Redesigning a nanobody against a bacterial four-helix bundle protein

Target, a bacterial four-helix bundle protein or one domain of it: MCTLAEPSTLQKKAEIFLEKDVYPLLKNFPQSEKFSLSQEIKQSCFKLIRASVMANNLKVVKKRVEWLEEADAEKTLLLVLFGVARTQKYITQKKLL

Starting nanobody, numbered sequentially along the chain: QVQLQESGGGLVQAGGSLRLSCAASGRTFSTYTMGWFRQAPGKEREFVAAISASDGSTKYVDSVKGRFTISRDNSKNTVYLEMNSLKPEDTAVYYCGATRTGLHVVPLEFFVDYWGQGTQVTVSS

Co-folded model of the target and the binder:
Amino acid sequence: MCTLAEPSTLQKKAEIFLEKDVYPLLKNFPQSEKFSLSQEIKQSCFKLIRASVMANNLKVVKKRVEWLEEADAEKTLLLVLFGVARTQKYITQKKLL
Amino acid sequence: QVQLQESGGGLVQAGGSLRLSCAASGRTFSTYTMGWFRQAPGKEREFVAAISASDGSTKYVDSVKGRFTISRDNSKNTVYLEMNSLKPEDTAVYYCGATRTGLHVVPLEFFVDYWGQGTQVTVSS
């Protein structure tokens, strides 16, 4: 059984994450990634937020669960993309967990 | 269901030591990267230390390097934080967290799947 956060809480956390963490991190990425890795990270964040909005607003439980699974998939993709950014040294060791 | 429970907090004098434990219930402990976070009154929760599931590599926030050691025992589903040379600034509620991510992602807190309830550490001068 998936561990699913409440849609309204997930939406709020994802919005804050994008604003407070993602954008500051991306400004250290090279311009050559503007339309590649940087864009994919932002787009995955946007898709995660959209999925949380859909899960929050829909009334049919099955559809809400499907959207939360989509959000979890985007969260997993973000982990991979940040892993690539770390390997390329766009994210400094001091900002890592 | 995965549950995390911290223990070992308490009151200690500056210069002293404490060992925190985080026991996990549930089956997949060995596949999770485990971390410790802390939150002082009126401050945001901050990362303290993490230990990778895959190779056991560790990371620490600069303010605790050389004083704190994170370790894990997969046979007991437990992660530890040994805290030495404690300072009043270390006073906080300490939380353990479990995430599927490695040490590559910042901030880790957003990706934490499970949190413990926290244990209070108070360091008196």

All structures and binding outcomes here are computed, not measured.

1. F110Q, in the binder's CDR3 loop, is predicted to bind worse than the starting design. The phenylalanine lies against target K13, A14, F17, L48 and K75, and its backbone hydrogen-bonds to that K75. The mutant cannot be placed reliably, but polar glutamine is probably a poor match for a pocket of hydrophobic side chains and lysine stems.

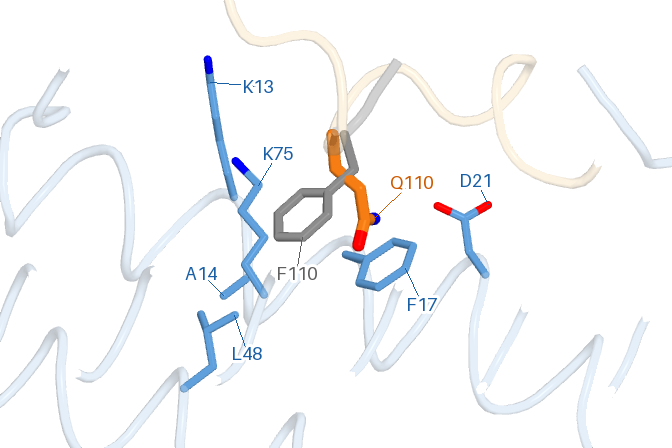
F110Q laid onto the starting pose near target F17, L48 and K75, with the old side chain gray, the new one orange and target residues blue. The close-ups each come from a single predicted structure, whose polar contacts are dashed; the text follows the consensus of the predictions, so the two can differ.

2. R100P/L108E gives far worse predicted binding. Binder R100 forms a salt bridge with target D72, while binder L108 only grazes target L97. Proline removes the positive charge and restricts the backbone, and glutamate adds a negative charge. No dependable pose emerges, and this mutant cannot separate the two effects.

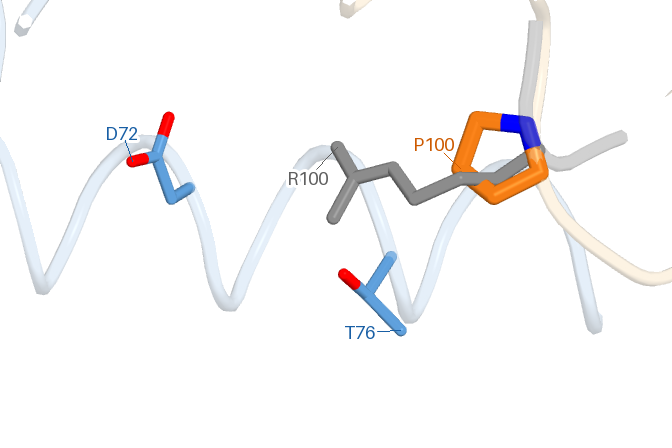
R100P beside target D72 and T76.

3. With F111L, the nanobody is predicted to bind far worse. The original ring nestles among target F17, K75, L78, L79 and F82, and the mutant's placement is uncertain. Leucine is also hydrophobic, so the size or flat shape of the ring seems to matter.

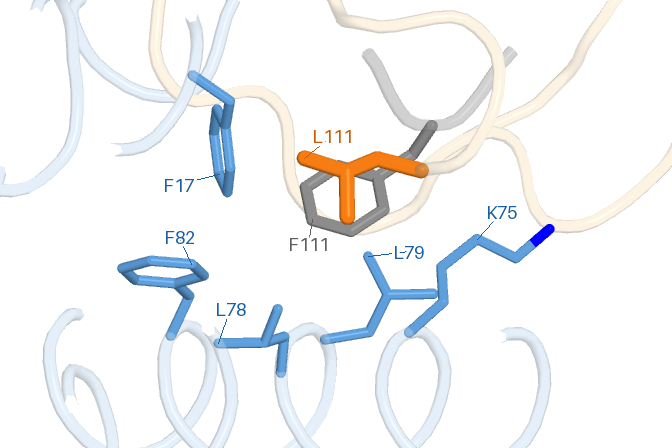
F111L among target F17, K75, L78, L79 and F82.

4. H104F/V106I is predicted to bind better and becomes the incumbent, the design on which new mutants are built. Binder residue 104 leaves target R86 to pack against target Q93 and hydrogen-bond to it through the backbone. Binder residue 106 moves from target K95 and L96 to F82. The shifted pose loses some contacts but brings binder L103, V105 and F110 onto target F82, L25 and L10, respectively. Improved hydrophobic packing is a plausible cause, though neither substitution can be credited alone.

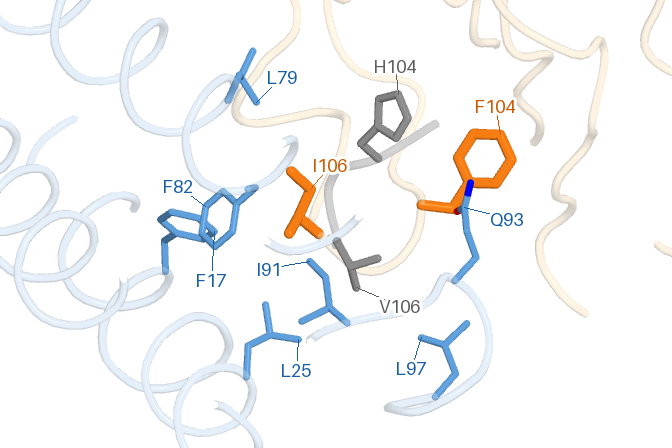
H104F/V106I with target residues including F82 and Q93.

5. For G102L/L103I, predicted binding is far worse than the incumbent's. Binder residue 102 loses its backbone hydrogen bond to target Q93. Binder L103 rests on target F82, R86 and I91, whereas isoleucine only brushes target L79 and L97. The loop may need glycine's flexibility, leucine's shape, or both.

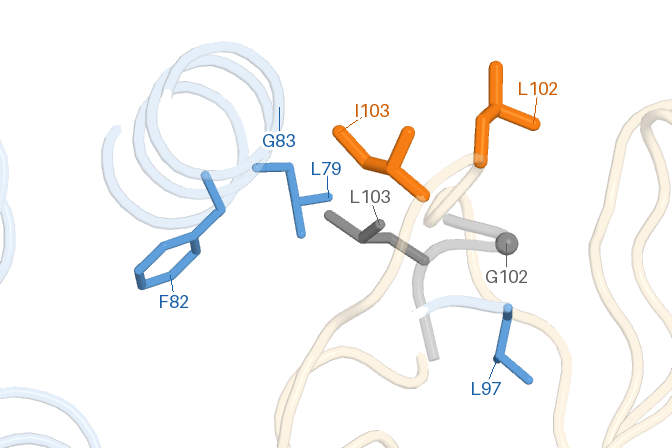
G102L/L103I near target L79, F82 and L97, with the old binder laid onto the new pose.

6. V105M/I106L/P107Y is expected to bind worse. Binder residue 105 trades target L25 and L96 for L79 and F82, while binder L106 finds no steady partner. Binder residue 107 leaves target F17 and D21 for the target's tail, K95 to L97. The new contacts apparently do not repay those lost.

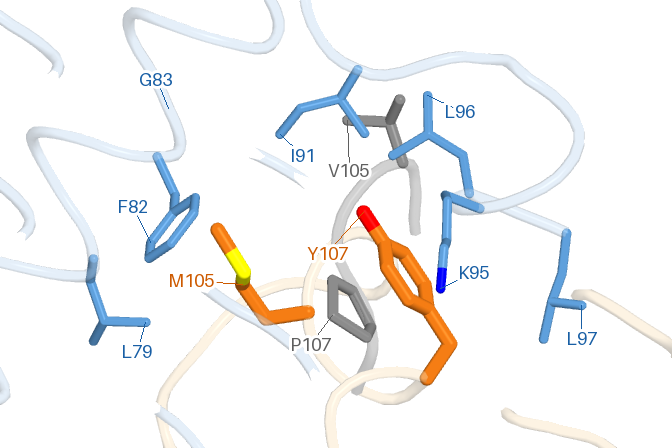
V105M and P107Y near target L79, F82 and K95 to L97, with the old binder overlaid.

7. R100P alone is predicted to bind far worse. In the incumbent, the arginine pairs with target D72, hydrogen-bonds to target T76 and lies on target L79. Proline keeps none of this, and the pose shifts. Either the lost contacts or a constrained backbone could be responsible, and the proline probably contributes to the result of mutant 2 as well.

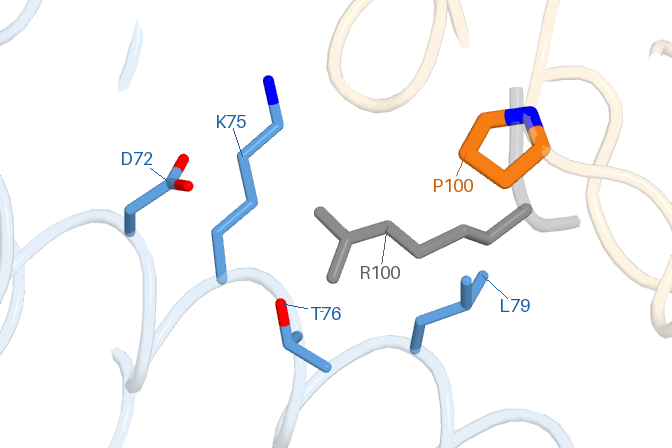
R100P beside target D72, K75, T76 and L79.

8. Modelled binding is worse for T101V/G102Y/F110I. Binder residue 101 stays on target L79, and the backbone hydrogen bond of binder residue 102 switches from target Q93 to L97. Binder I110 keeps its backbone bond to target K75 but no longer packs against target L10, L48 or K75. A less fully occupied pocket is one possible cause.

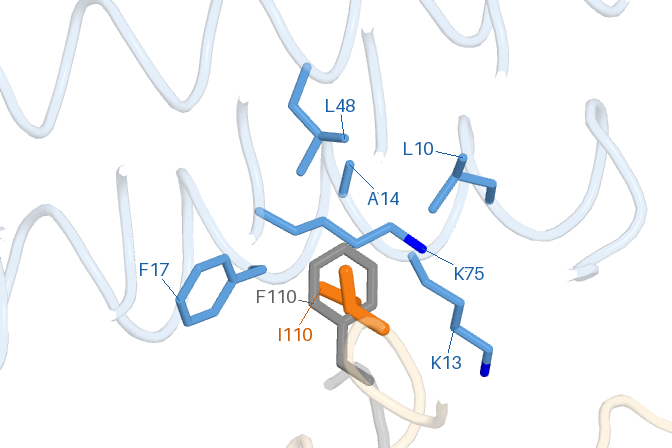
F110I among target L10, K13, A14, F17, L48 and K75.

9. F104N is predicted to bind worse. The small, polar asparagine sits against target R86 instead of Q93, and binder L103 and V105 come off target F82 and L25. The phenylalanine may therefore help to position its neighbors.

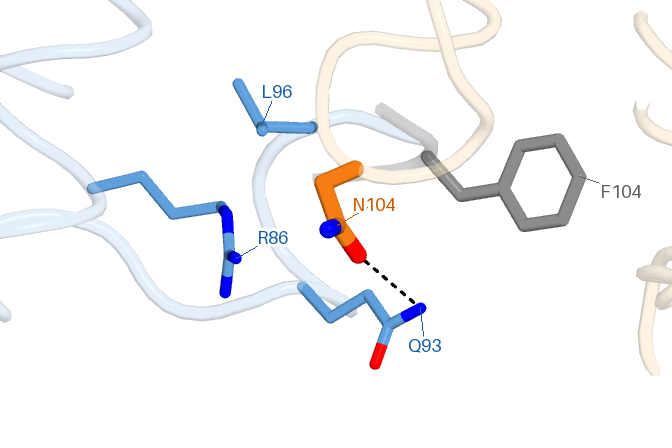
F104N near target R86, Q93 and L96, with the old binder overlaid.

10. T101G/F104H/P107I leaves predicted binding about the same, and the incumbent stays. Binder G101 hardly reaches target L79. Binder H104 meets target F82, G83 and R86, hydrogen-bonding to the G83 backbone, while binder I107 moves to target L96 and L97. Gains and losses may cancel, so the individual substitutions need not be neutral.

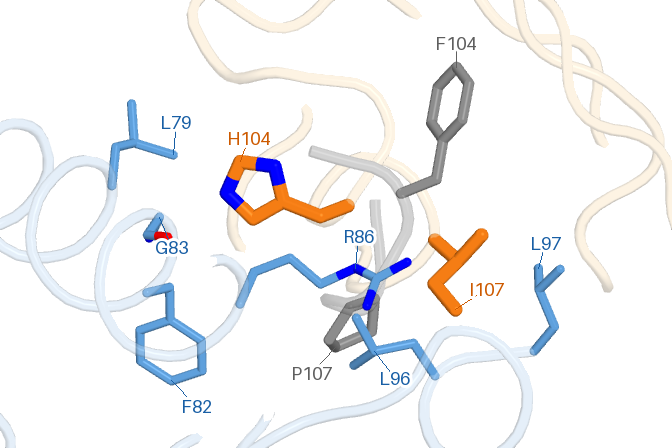
F104H and P107I near target F82, G83, R86, L96 and L97, with the old binder overlaid.

11. F104T/P107N/F111V is expected to bind far worse. The replaced residues contact target Q93, F17, D21, K75 and L79, and the mutant has no trustworthy pose. Given mutant 3, losing the binder's F111 ring is a likely contributor, though it is not isolated here.

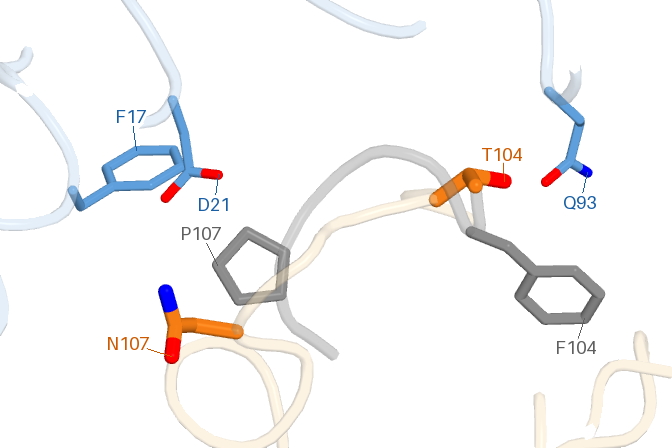
F104T and P107N laid onto the incumbent's pose near target F17, D21 and Q93.

12. With F104R, predicted binding is worse. The contacts with target Q93 disappear, and the nanobody takes a different pose with the arginine against target G83. A positive side chain may be unwelcome near target R86, but so large a rearrangement obscures the cause.

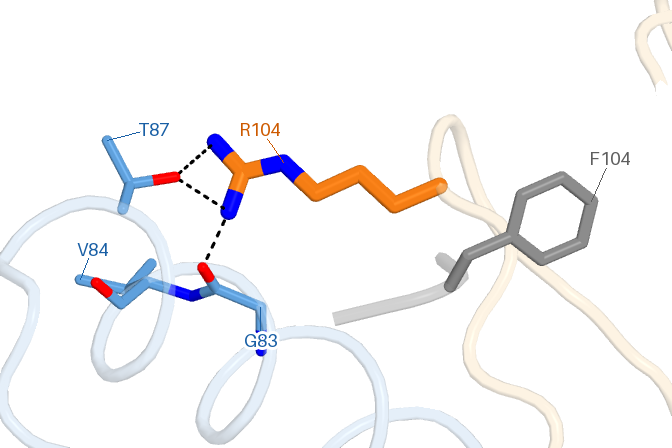
F104R near target G83, V84 and T87, with the old binder overlaid.

13. G102R is predicted to bind worse. The backbone hydrogen bond to target Q93 is lost, and arginine makes no lasting contact in return. All three replacements of this glycine occur in poorer designs, suggesting that the loop favors a conformation that is easiest without a side chain.

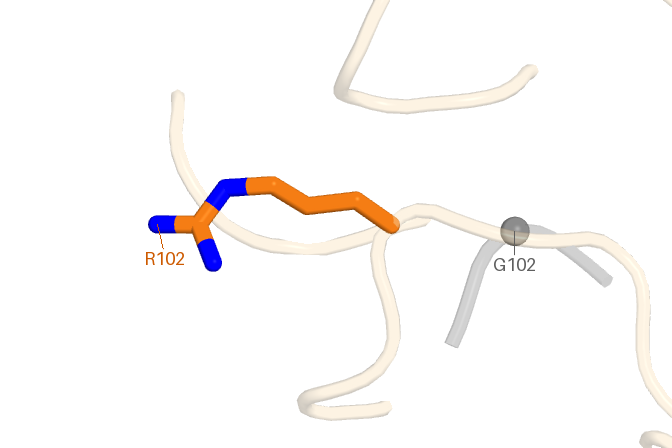
G102R with the old binder overlaid and no target residue close enough to draw.

14. S57F/L103M/F104Y makes modelled binding worse. Binder residue 57, in CDR2, only skims the target before and after. Binder M103 keeps target F82 and R86 but exchanges target I91 for G83, and binder Y104 leaves target Q93 for L97. Either exchange could be costly, and the added ring at 57 seems to offer little.

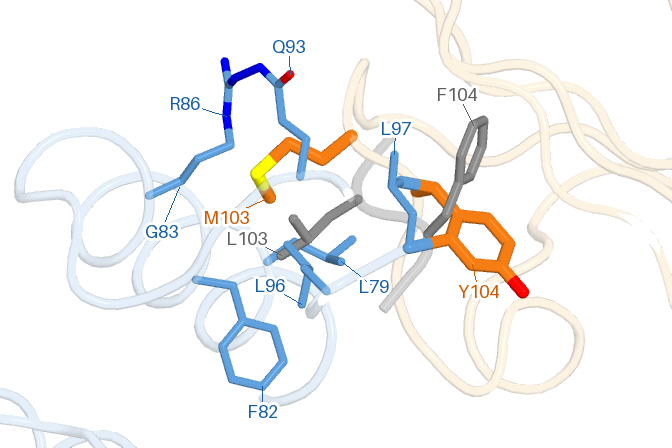
L103M and F104Y near target F82, R86, Q93 and L97.

15. V105F/P107S/F110L is predicted to bind better, and all three substitutions are carried forward. Binder F105 spans target F17, D21 and F82. Binder S107 hydrogen-bonds to the backbone of target F17 and, through its own backbone, to target D21; serine offers a hydroxyl and an amide hydrogen that proline lacks. Binder L110 covers less than the ring but retains target F17 and K75. In the shifted pose, binder E44 forms a salt bridge with target K12, and binder K59 and G102 bond to the target backbone at K94 and L97. Binder R100 lets go of target D72 and T76, hinting that proline's cost at 100 is partly conformational.

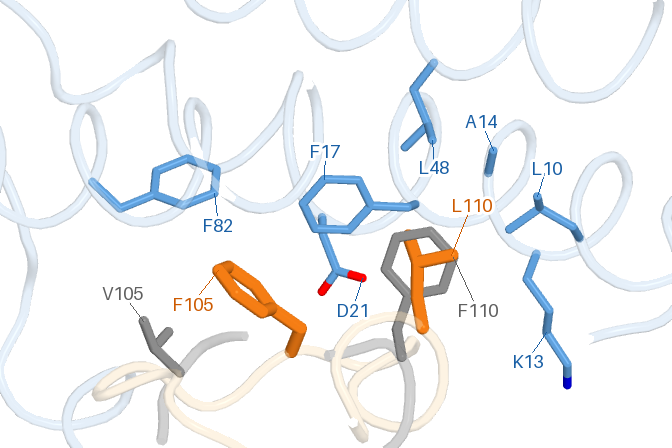
V105F and F110L with target residues including F17, D21 and F82.

16. T101A gives better predicted binding and becomes the incumbent. Both side chains only graze target L79, with alanine also brushing target L97, so direct contacts explain little. Nearby, binder G102 gains a backbone hydrogen bond to target R86, and binder F105 reaches target L25. Removing threonine's branch may let the loop settle more closely.

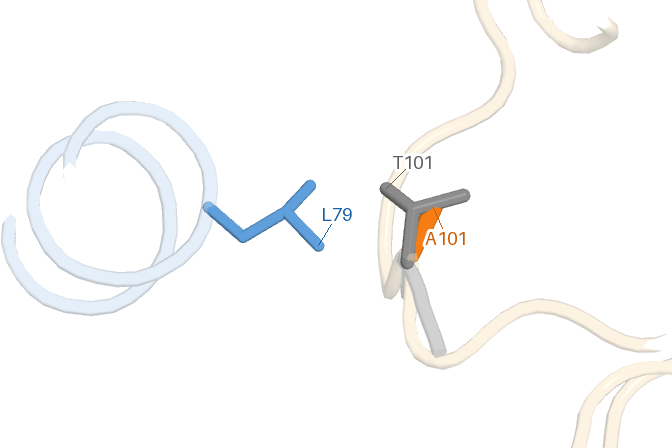
T101A beside target L79.

17. F105A is predicted to bind far worse. The ring's contacts with target F17, D21, L25 and F82 vanish, and alanine holds on to nothing. Neighboring binder residues rearrange too, with I106 leaving target K20. This single substitution supports binder F105 as an anchor.

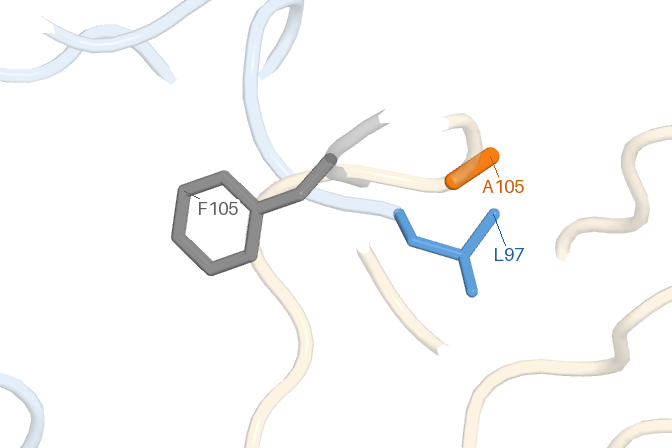
F105A near target L97, with the old binder overlaid.

The best design is mutant 16, which carries T101A/H104F/V105F/V106I/P107S/F110L and is predicted to bind far better than the start, with a confidently modelled interface.

Final sequence: QVQLQESGGGLVQAGGSLRLSCAASGRTFSTYTMGWFRQAPGKEREFVAAISASDGSTKYVDSVKGRFTISRDNSKNTVYLEMNSLKPEDTAVYYCGATRAGLFFISLELFVDYWGQGTQVTVSS

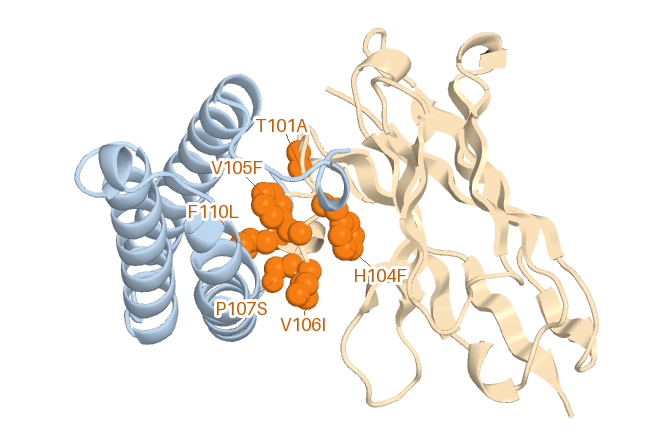
The final complex, with the target pale blue, the binder pale orange and side chains that differ from the start as orange spheres.

Against this target, the predictions favor a CDR3 that covers the hydrophobic surface around target F17, L25, L79 and F82. Phenylalanines at binder positions 105 and 111 have the clearest support. Binder position 104 prefers phenylalanine to asparagine or arginine, and binder L103 covers target F82 and I91. Binder position 110 appears to need a hydrophobic side chain, with leucine sufficient alongside F105 and S107.

The predictions also favor small residues at binder 101 and 102, alanine and glycine. Polar contacts border the packing: the backbones of binder G102 and F104 pair with target L97 and K95, binder S107 bonds to target F17 and D21, and binder E44 and E109 form salt bridges with target K12 and K13. The changes to avoid in the binder are proline at 100, bulky residues at 102, glutamine at 110, and smaller side chains in place of the rings at 105 and 111.